Interviewer: How does a small helical protein grip a patch that mixes hydrophobic side chains, charged groups and exposed backbone? That is the problem this site on a phosphoesterase poses for an 87-residue minibinder.

The target sequence is: MTRVGLISDTHGLLRPQAVSALRGCDFIVHGGDIGNAGILDALREMAPLTVVRGNNDREAWADGIAETELVAFGGVRLYAIHDLSQLDIDPQRAGVRVVVSGHSHKPKIEERGGVLYINPGSAGPRRFSLPIAVAELLIDGDAVGARIVELPV

The starting binder is: GKVDEALFAKLLAGAAAKLEGEEREAFEAVFQYMQSMATEALKSKNEKKLMKRYEKFIYERLGKRYSKKLLKKVIKIAKKLYKKAAQ

Predicted complex (target, then binder):
Amino acid sequence: MTRVGLISDTHGLLRPQAVSALRGCDFIVHGGDIGNAGILDALREMAPLTVVRGNNDREAWADGIAETELVAFGGVRLYAIHDLSQLDIDPQRAGVRVVVSGHSHKPKIEERGGVLYINPGSAGPRRFSLPIAVAELLIDGDAVGARIVELPV
Amino acid sequence: GKVDEALFAKLLAGAAAKLEGEEREAFEAVFQYMQSMATEALKSKNEKKLMKRYEKFIYERLGKRYSKKLLKKVIKIAKKLYKKAAQ
């Protein structure tokens, strides 16, 4: 069984509670709006990192970060894009089982047409009354499940 | 680094096909980490440090399912194929 940690919209803050929640994940995906390069360095030390650029990641350190990424975990293909409204593929046709996004800061898990859409929410500074969260993706063969993990902050 | 990711994936798949049982399972799990490492190596200035970090990930994550002896064996195979793909 493979645990993939999903984190997004850190906006320059990597909370100790997010680090604790991601500890022991086999892989990590960051959905964008990272905020600084130090966060990438810290996450890369924890597990292999897939990262996409958010709309606020405009400084030179972000120039090498793609707007979209396609990664496979065993036979499960995952597509990451910061702003889901700009989705540039048909996930079903592309054989994608999981789409990870951020941007809205609203945690959500929705399955449509055999594709699991996940927004882990924001792990960064609190925005209004929105929860501070990450998510966990569990992969066992071709079985895929997810849950939102609200951080105790 | 100068690793050819497509060649590396092909070499890993070929090697996996020659293994059976628990060795194949362990190699395919290590394969996942090694492919991630190869992608990161294209942007890294210190490939040796990167390799050590990924070996640490492998032992920490897979060591609860596979013996250290088995992991060492399949990591050695994957590293040889990595070097071949990086020529």

Designer: It has to cover nonpolar surface while offering partners to any polar groups it shields from water. The binder presents its second and third helices to target residues that include F27, P48, F73 and the acidic D26 and E45. All structures and outcomes here are computed, with no experimental measurement behind them.

Interviewer: The first trial is E40D/R53P. Binder E40, in helix 2, grazes target R44, while R53, in helix 3, lies against target E45 and forms a salt bridge with it. Would the pair help or hurt the interaction?

Designer: Hurt, badly, in the prediction. The binder can no longer be placed reliably. Proline removes the charge and tends to break helices, making it the likelier culprit, though the changes aren't separated.

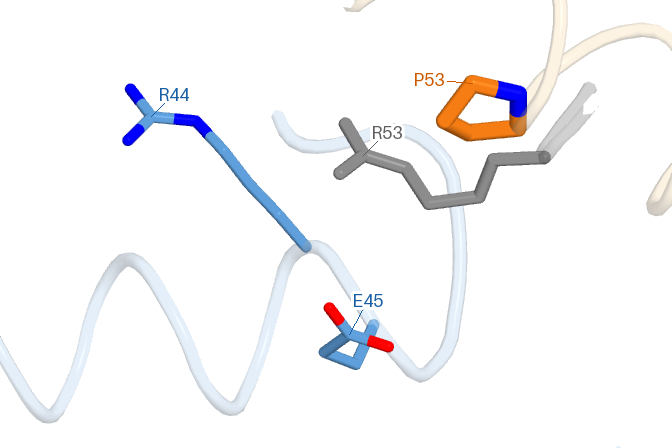
R53P near target R44 and E45, with the old side chain gray, the new one orange and target residues blue. Each close-up shows one of several predicted models, with close polar atoms joined by dashes; some don't hold up in repeat predictions, and the text doesn't count them.

Interviewer: Binder R61, in helix 3, rests against target G24, C25 and D26 and hydrogen-bonds to the backbone of C25 and M46. Is R61T neutral as far as binding goes?

Designer: No, it's predicted to be very detrimental, with no dependable bound arrangement. Threonine is probably too short to reach those backbone groups.

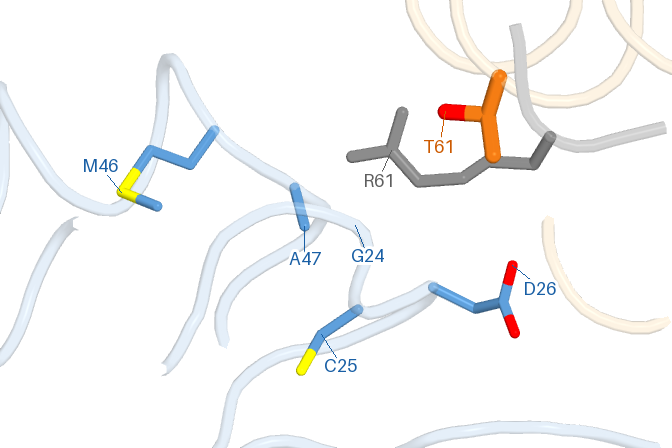
R61T with target G24, C25, D26, M46 and A47.

Interviewer: Binder Y33, in helix 2, contacts target F27 and P48 and hydrogen-bonds to D26. Verdict on Y33F?

Designer: Neutral, as modelled, so tyrosine stays. Phenylalanine loses the hydrogen bond but still meets F27 and P48, suggesting that the hydroxyl adds little.

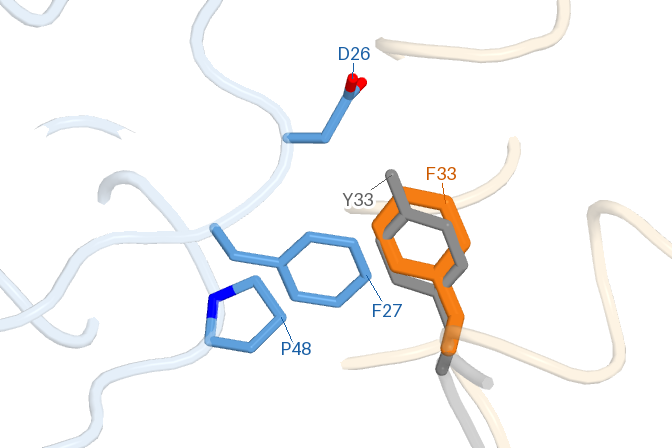
Y33F beside target D26, F27 and P48.

Interviewer: Binder Q32, in helix 2, touches target F27 and F73 and hydrogen-bonds to the backbone of A72 and G74. Binder K56, in helix 3, has no consistent partner. Would ordering Q32M/K56R give me a better binder?

Designer: Yes, a better predicted binder, and it becomes the working design. M32 lies against target F73 and G74, while R56 forms a salt bridge with target E45 and a hydrogen bond to its backbone. Either nonpolar packing or charge pairing could explain the gain.

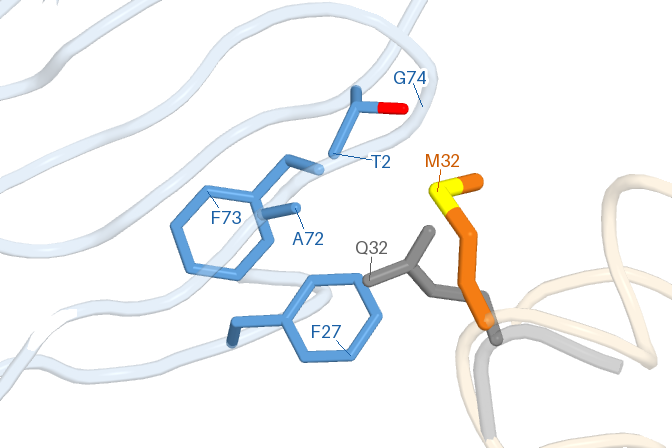
Q32M among target T2, F27, A72, F73 and G74.

Interviewer: Binder K43, in helix 2, only brushes target G64 and E69. Would K43R help or hurt?

Designer: Neither, really, by the prediction. Arginine finds no lasting contact, so it seems to offer nothing extra, and lysine stays.

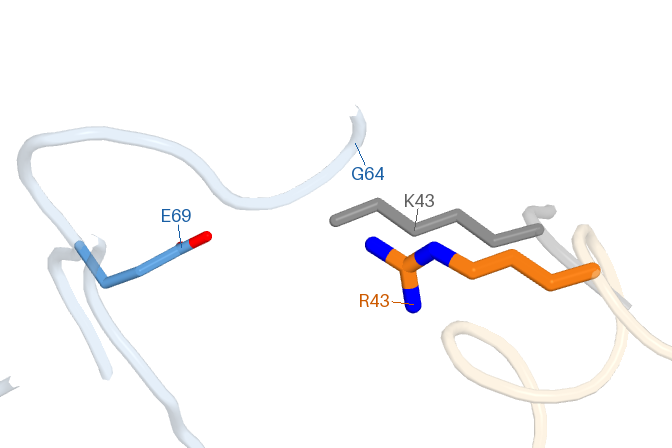
K43R near target G64 and E69.

Interviewer: Binder R61 still touches target G24 and bonds to the backbone of C25 and M46. Is R61Y a neutral change?

Designer: No, the computed loss is large, and no convincing complex emerges. Both a small and a bulky replacement fail, which points to arginine's combination of reach and hydrogen-bond donors, well suited to backbone carbonyls.

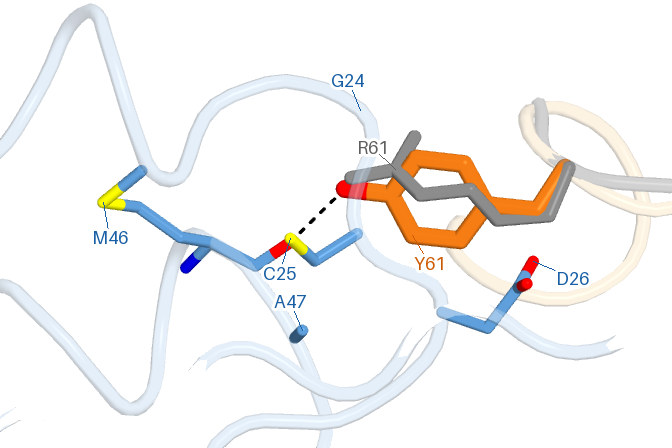
R61Y with target G24, C25, D26, M46 and A47.

Interviewer: Binder F31, in helix 2, makes no regular contact with the target. What's the verdict on F31A?

Designer: Beneficial in the prediction, so it joins Q32M/K56R in the working design. Alanine doesn't engage the target either, so contacts don't explain the gain. Removing the ring might let the helices settle differently.

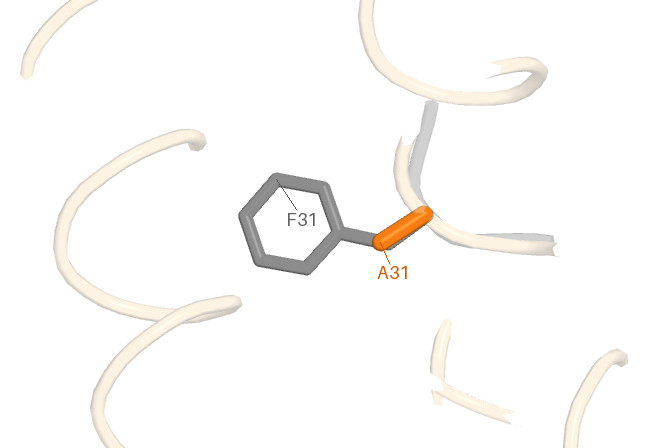
F31A, with no target residue close enough to draw.

Interviewer: Binder R65, in helix 3, skims target M1. Would R65L give me a better binder than I have now?

Designer: No, an equivalent one is expected, and the change is left out. Leucine holds no contact. Nearby, binder R61 trades its backbone bonds to target C25 and M46 for one to G24 and a salt bridge with D26, while nearing the target's like-charged R3. Those shifts may cancel.

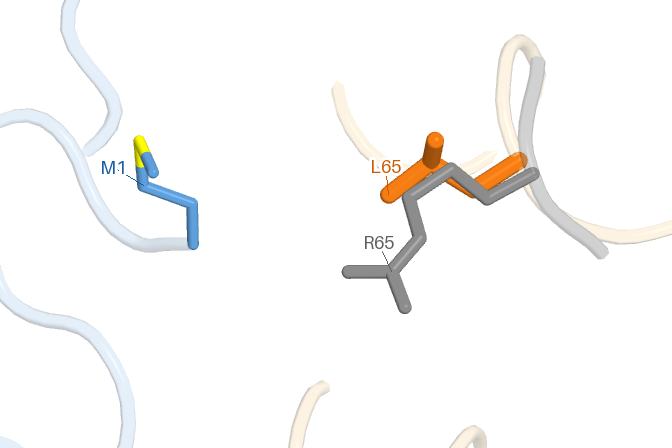
R65L near target M1.

Interviewer: Binder M32 now nestles against target F27, F73 and G74. Would M32F help or hurt?

Designer: Hurt severely, according to the prediction, leaving the binder without a trustworthy placement. A rigid ring probably can't fit where flexible methionine does, hydrophobic though both are.

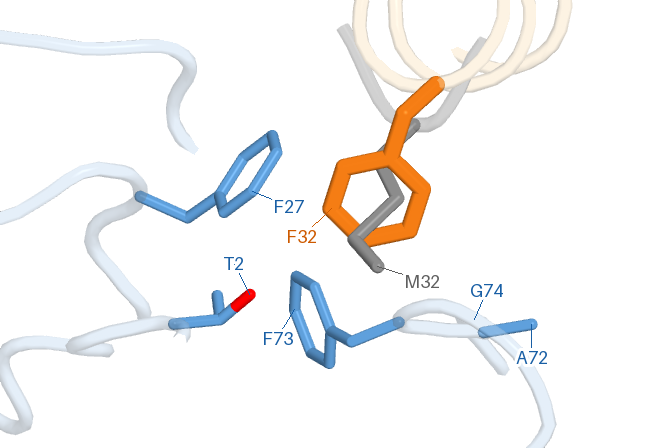
M32F among target T2, F27, A72, F73 and G74.

Interviewer: Binder Y54, in helix 3, leans on target P48. Is Y54L neutral for binding?

Designer: No, it's modelled as strongly detrimental. Leucine hardly reaches P48, and binder M32 loses target G74, although binder E40 and R53 pick up contacts with target R44. An aromatic face likely covers the proline ring better than leucine can.

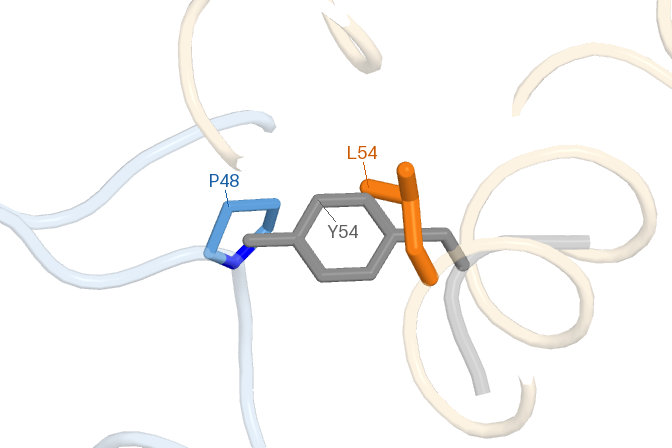
Y54L beside target P48.

Interviewer: Binder R56 has a salt bridge with target E45. Your verdict on R56A?

Designer: Predicted neutral, and R56 stays. The bridge disappears, while binder R53 gains a hydrogen bond to the backbone of target R44. That may compensate, or the bridge may simply be worth little when R53 already pairs with E45.

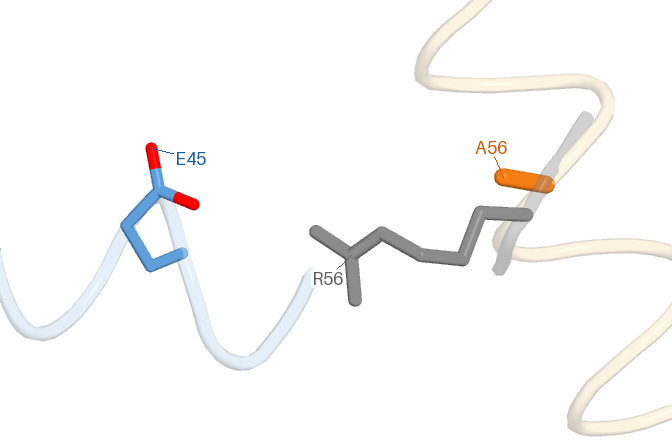
R56A near target E45.

Interviewer: Back to binder M32, against target F27, F73 and G74. Would ordering M32G get me a better binder?

Designer: No, a much worse one is predicted. Glycine keeps none of those contacts, and binder Y33 stops pressing against target D26, though binder E40 and R53 engage target R44. Glycine probably leaves a gap and may loosen the helix. With phenylalanine also failing, the position appears to need a flexible, medium-sized side chain.

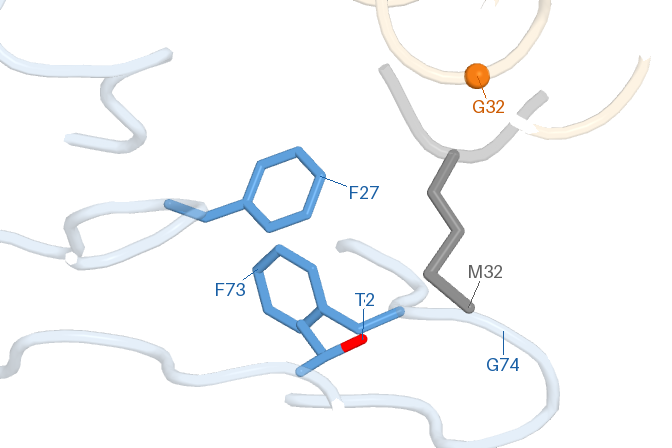
M32G among target T2, F27, F73 and G74.

Interviewer: R56Q puts an uncharged amide where the binder's arginine pairs with target E45. Does that help or hurt?

Designer: Neither, as computed, so it isn't adopted. Glutamine has no stable partner on the target. Like alanine, it suggests this bridge is dispensable, and hints that Q32M mattered more in the earlier pair.

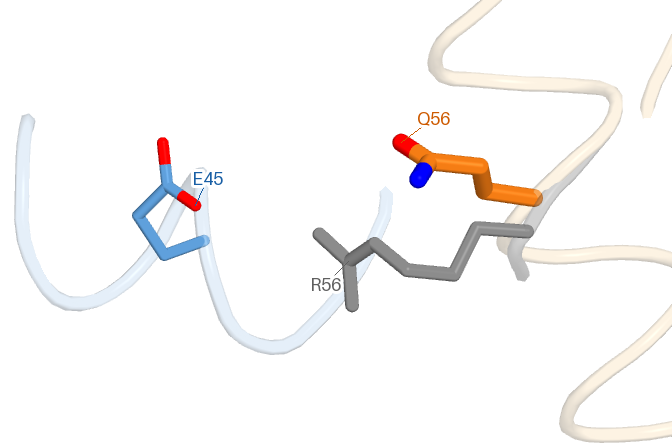
R56Q near target E45.

Interviewer: In the working design, binder Y33 lies against target D26, F27 and P48, still hydrogen-bonding to D26. Is Y33F neutral in this setting?

Designer: Yes, predicted neutral again, and Y33 remains. Phenylalanine preserves the packing without the hydrogen bond, so the ring seems to be the useful part.

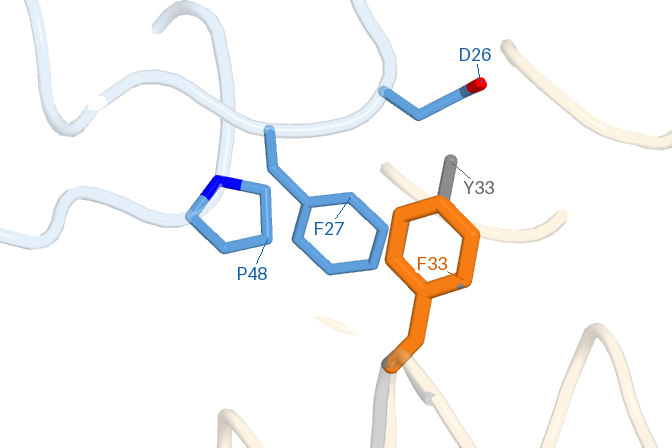
Y33F with target D26, F27 and P48.

Interviewer: Binder F57, in helix 3, spreads across target E45, M46, A47 and P48. Verdict on F57I?

Designer: Highly detrimental in the prediction, with no well-defined way of binding. Branched isoleucine probably can't reproduce the broad, flat surface that the ring lays over this stretch.

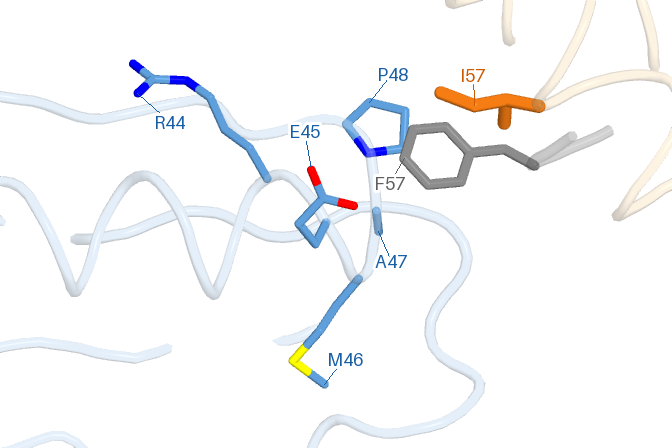
F57I against target R44, E45, M46, A47 and P48.

Interviewer: Binder Y33 and Y54 both meet target P48, and Y33 also contacts D26 and F27. Would Y33M/Y54T make a better binder?

Designer: No, a far worse one is expected, and its position on the target becomes uncertain. Losing both rings plausibly uncovers P48. Since replacing Y54 alone with leucine is already costly, this doesn't show whether Y33M is tolerable.

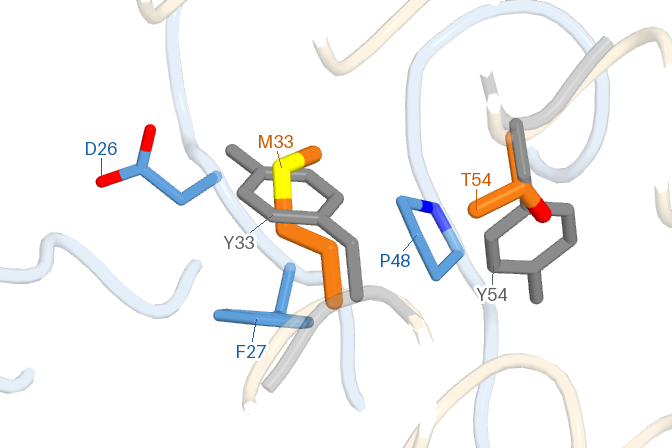
Y33M/Y54T around target D26, F27 and P48.

Interviewer: Binder R53 forms a salt bridge with target E45, and binder F57 covers E45 through P48. Would R53Y/F57Y help or hurt?

Designer: Hurt, as modelled, though less than F57I. Y53 has no persistent contact. Y57 keeps target A47 and P48 and hydrogen-bonds to the backbone of R44, but lets go of E45 and M46. The lost bridge, the reduced packing or both could be responsible.

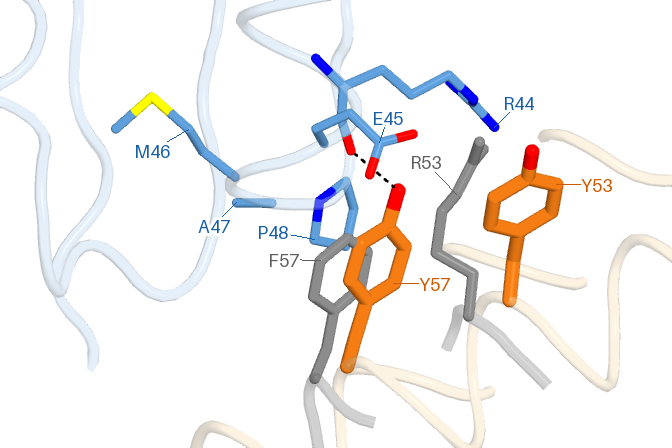
R53Y/F57Y with target R44, E45, M46, A47 and P48.

Interviewer: Binder T39, in helix 2, has no settled contact with the target. Is T39K a neutral change?

Designer: No, it's predicted to be beneficial, and it enters the working design. Lysine forms a salt bridge with target E69. Its length and positive charge likely recruit an acid that threonine couldn't use.

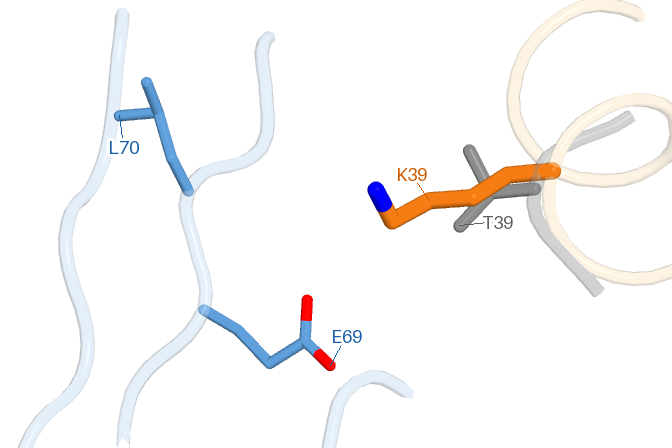
T39K near target E69 and L70.

Interviewer: Which design comes out best overall?

Designer: The one carrying F31A/Q32M/T39K/K56R. It ranks far above the start, with a confidently predicted interface.

Its sequence is: GKVDEALFAKLLAGAAAKLEGEEREAFEAVAMYMQSMAKEALKSKNEKKLMKRYERFIYERLGKRYSKKLLKKVIKIAKKLYKKAAQ

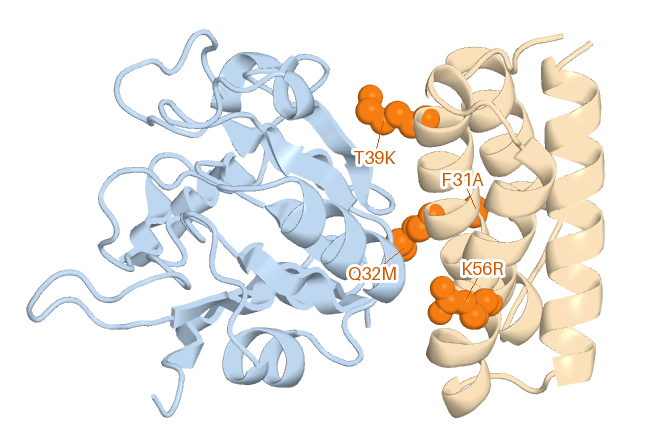
The whole final complex, with the target pale blue, the binder pale orange and side chains that differ from the start as orange spheres.

Interviewer: So what does this target want from a binder?

Designer: The predictions favor aromatic rings around target P48: phenylalanine at binder position 57, tyrosine at 54, and either at 33. They favor flexible methionine at 32 against target F27, F73 and G74, and arginine at 61 to reach the target backbone at C25 and M46.

Positive charge pays off selectively. Lysine at binder position 39, opposite target E69, improves predicted binding, whereas the bridge from 56 to target E45 appears optional. Binder R53 seems worth keeping, though it is only ever changed alongside another residue. Alanine is favored over phenylalanine at 31, for reasons the contacts don't reveal.

The predictions argue against swapping the rings at 54 and 57 for branched aliphatic side chains, putting glycine or phenylalanine at 32, replacing R61 with threonine or tyrosine, and probably placing proline within the contacting helices.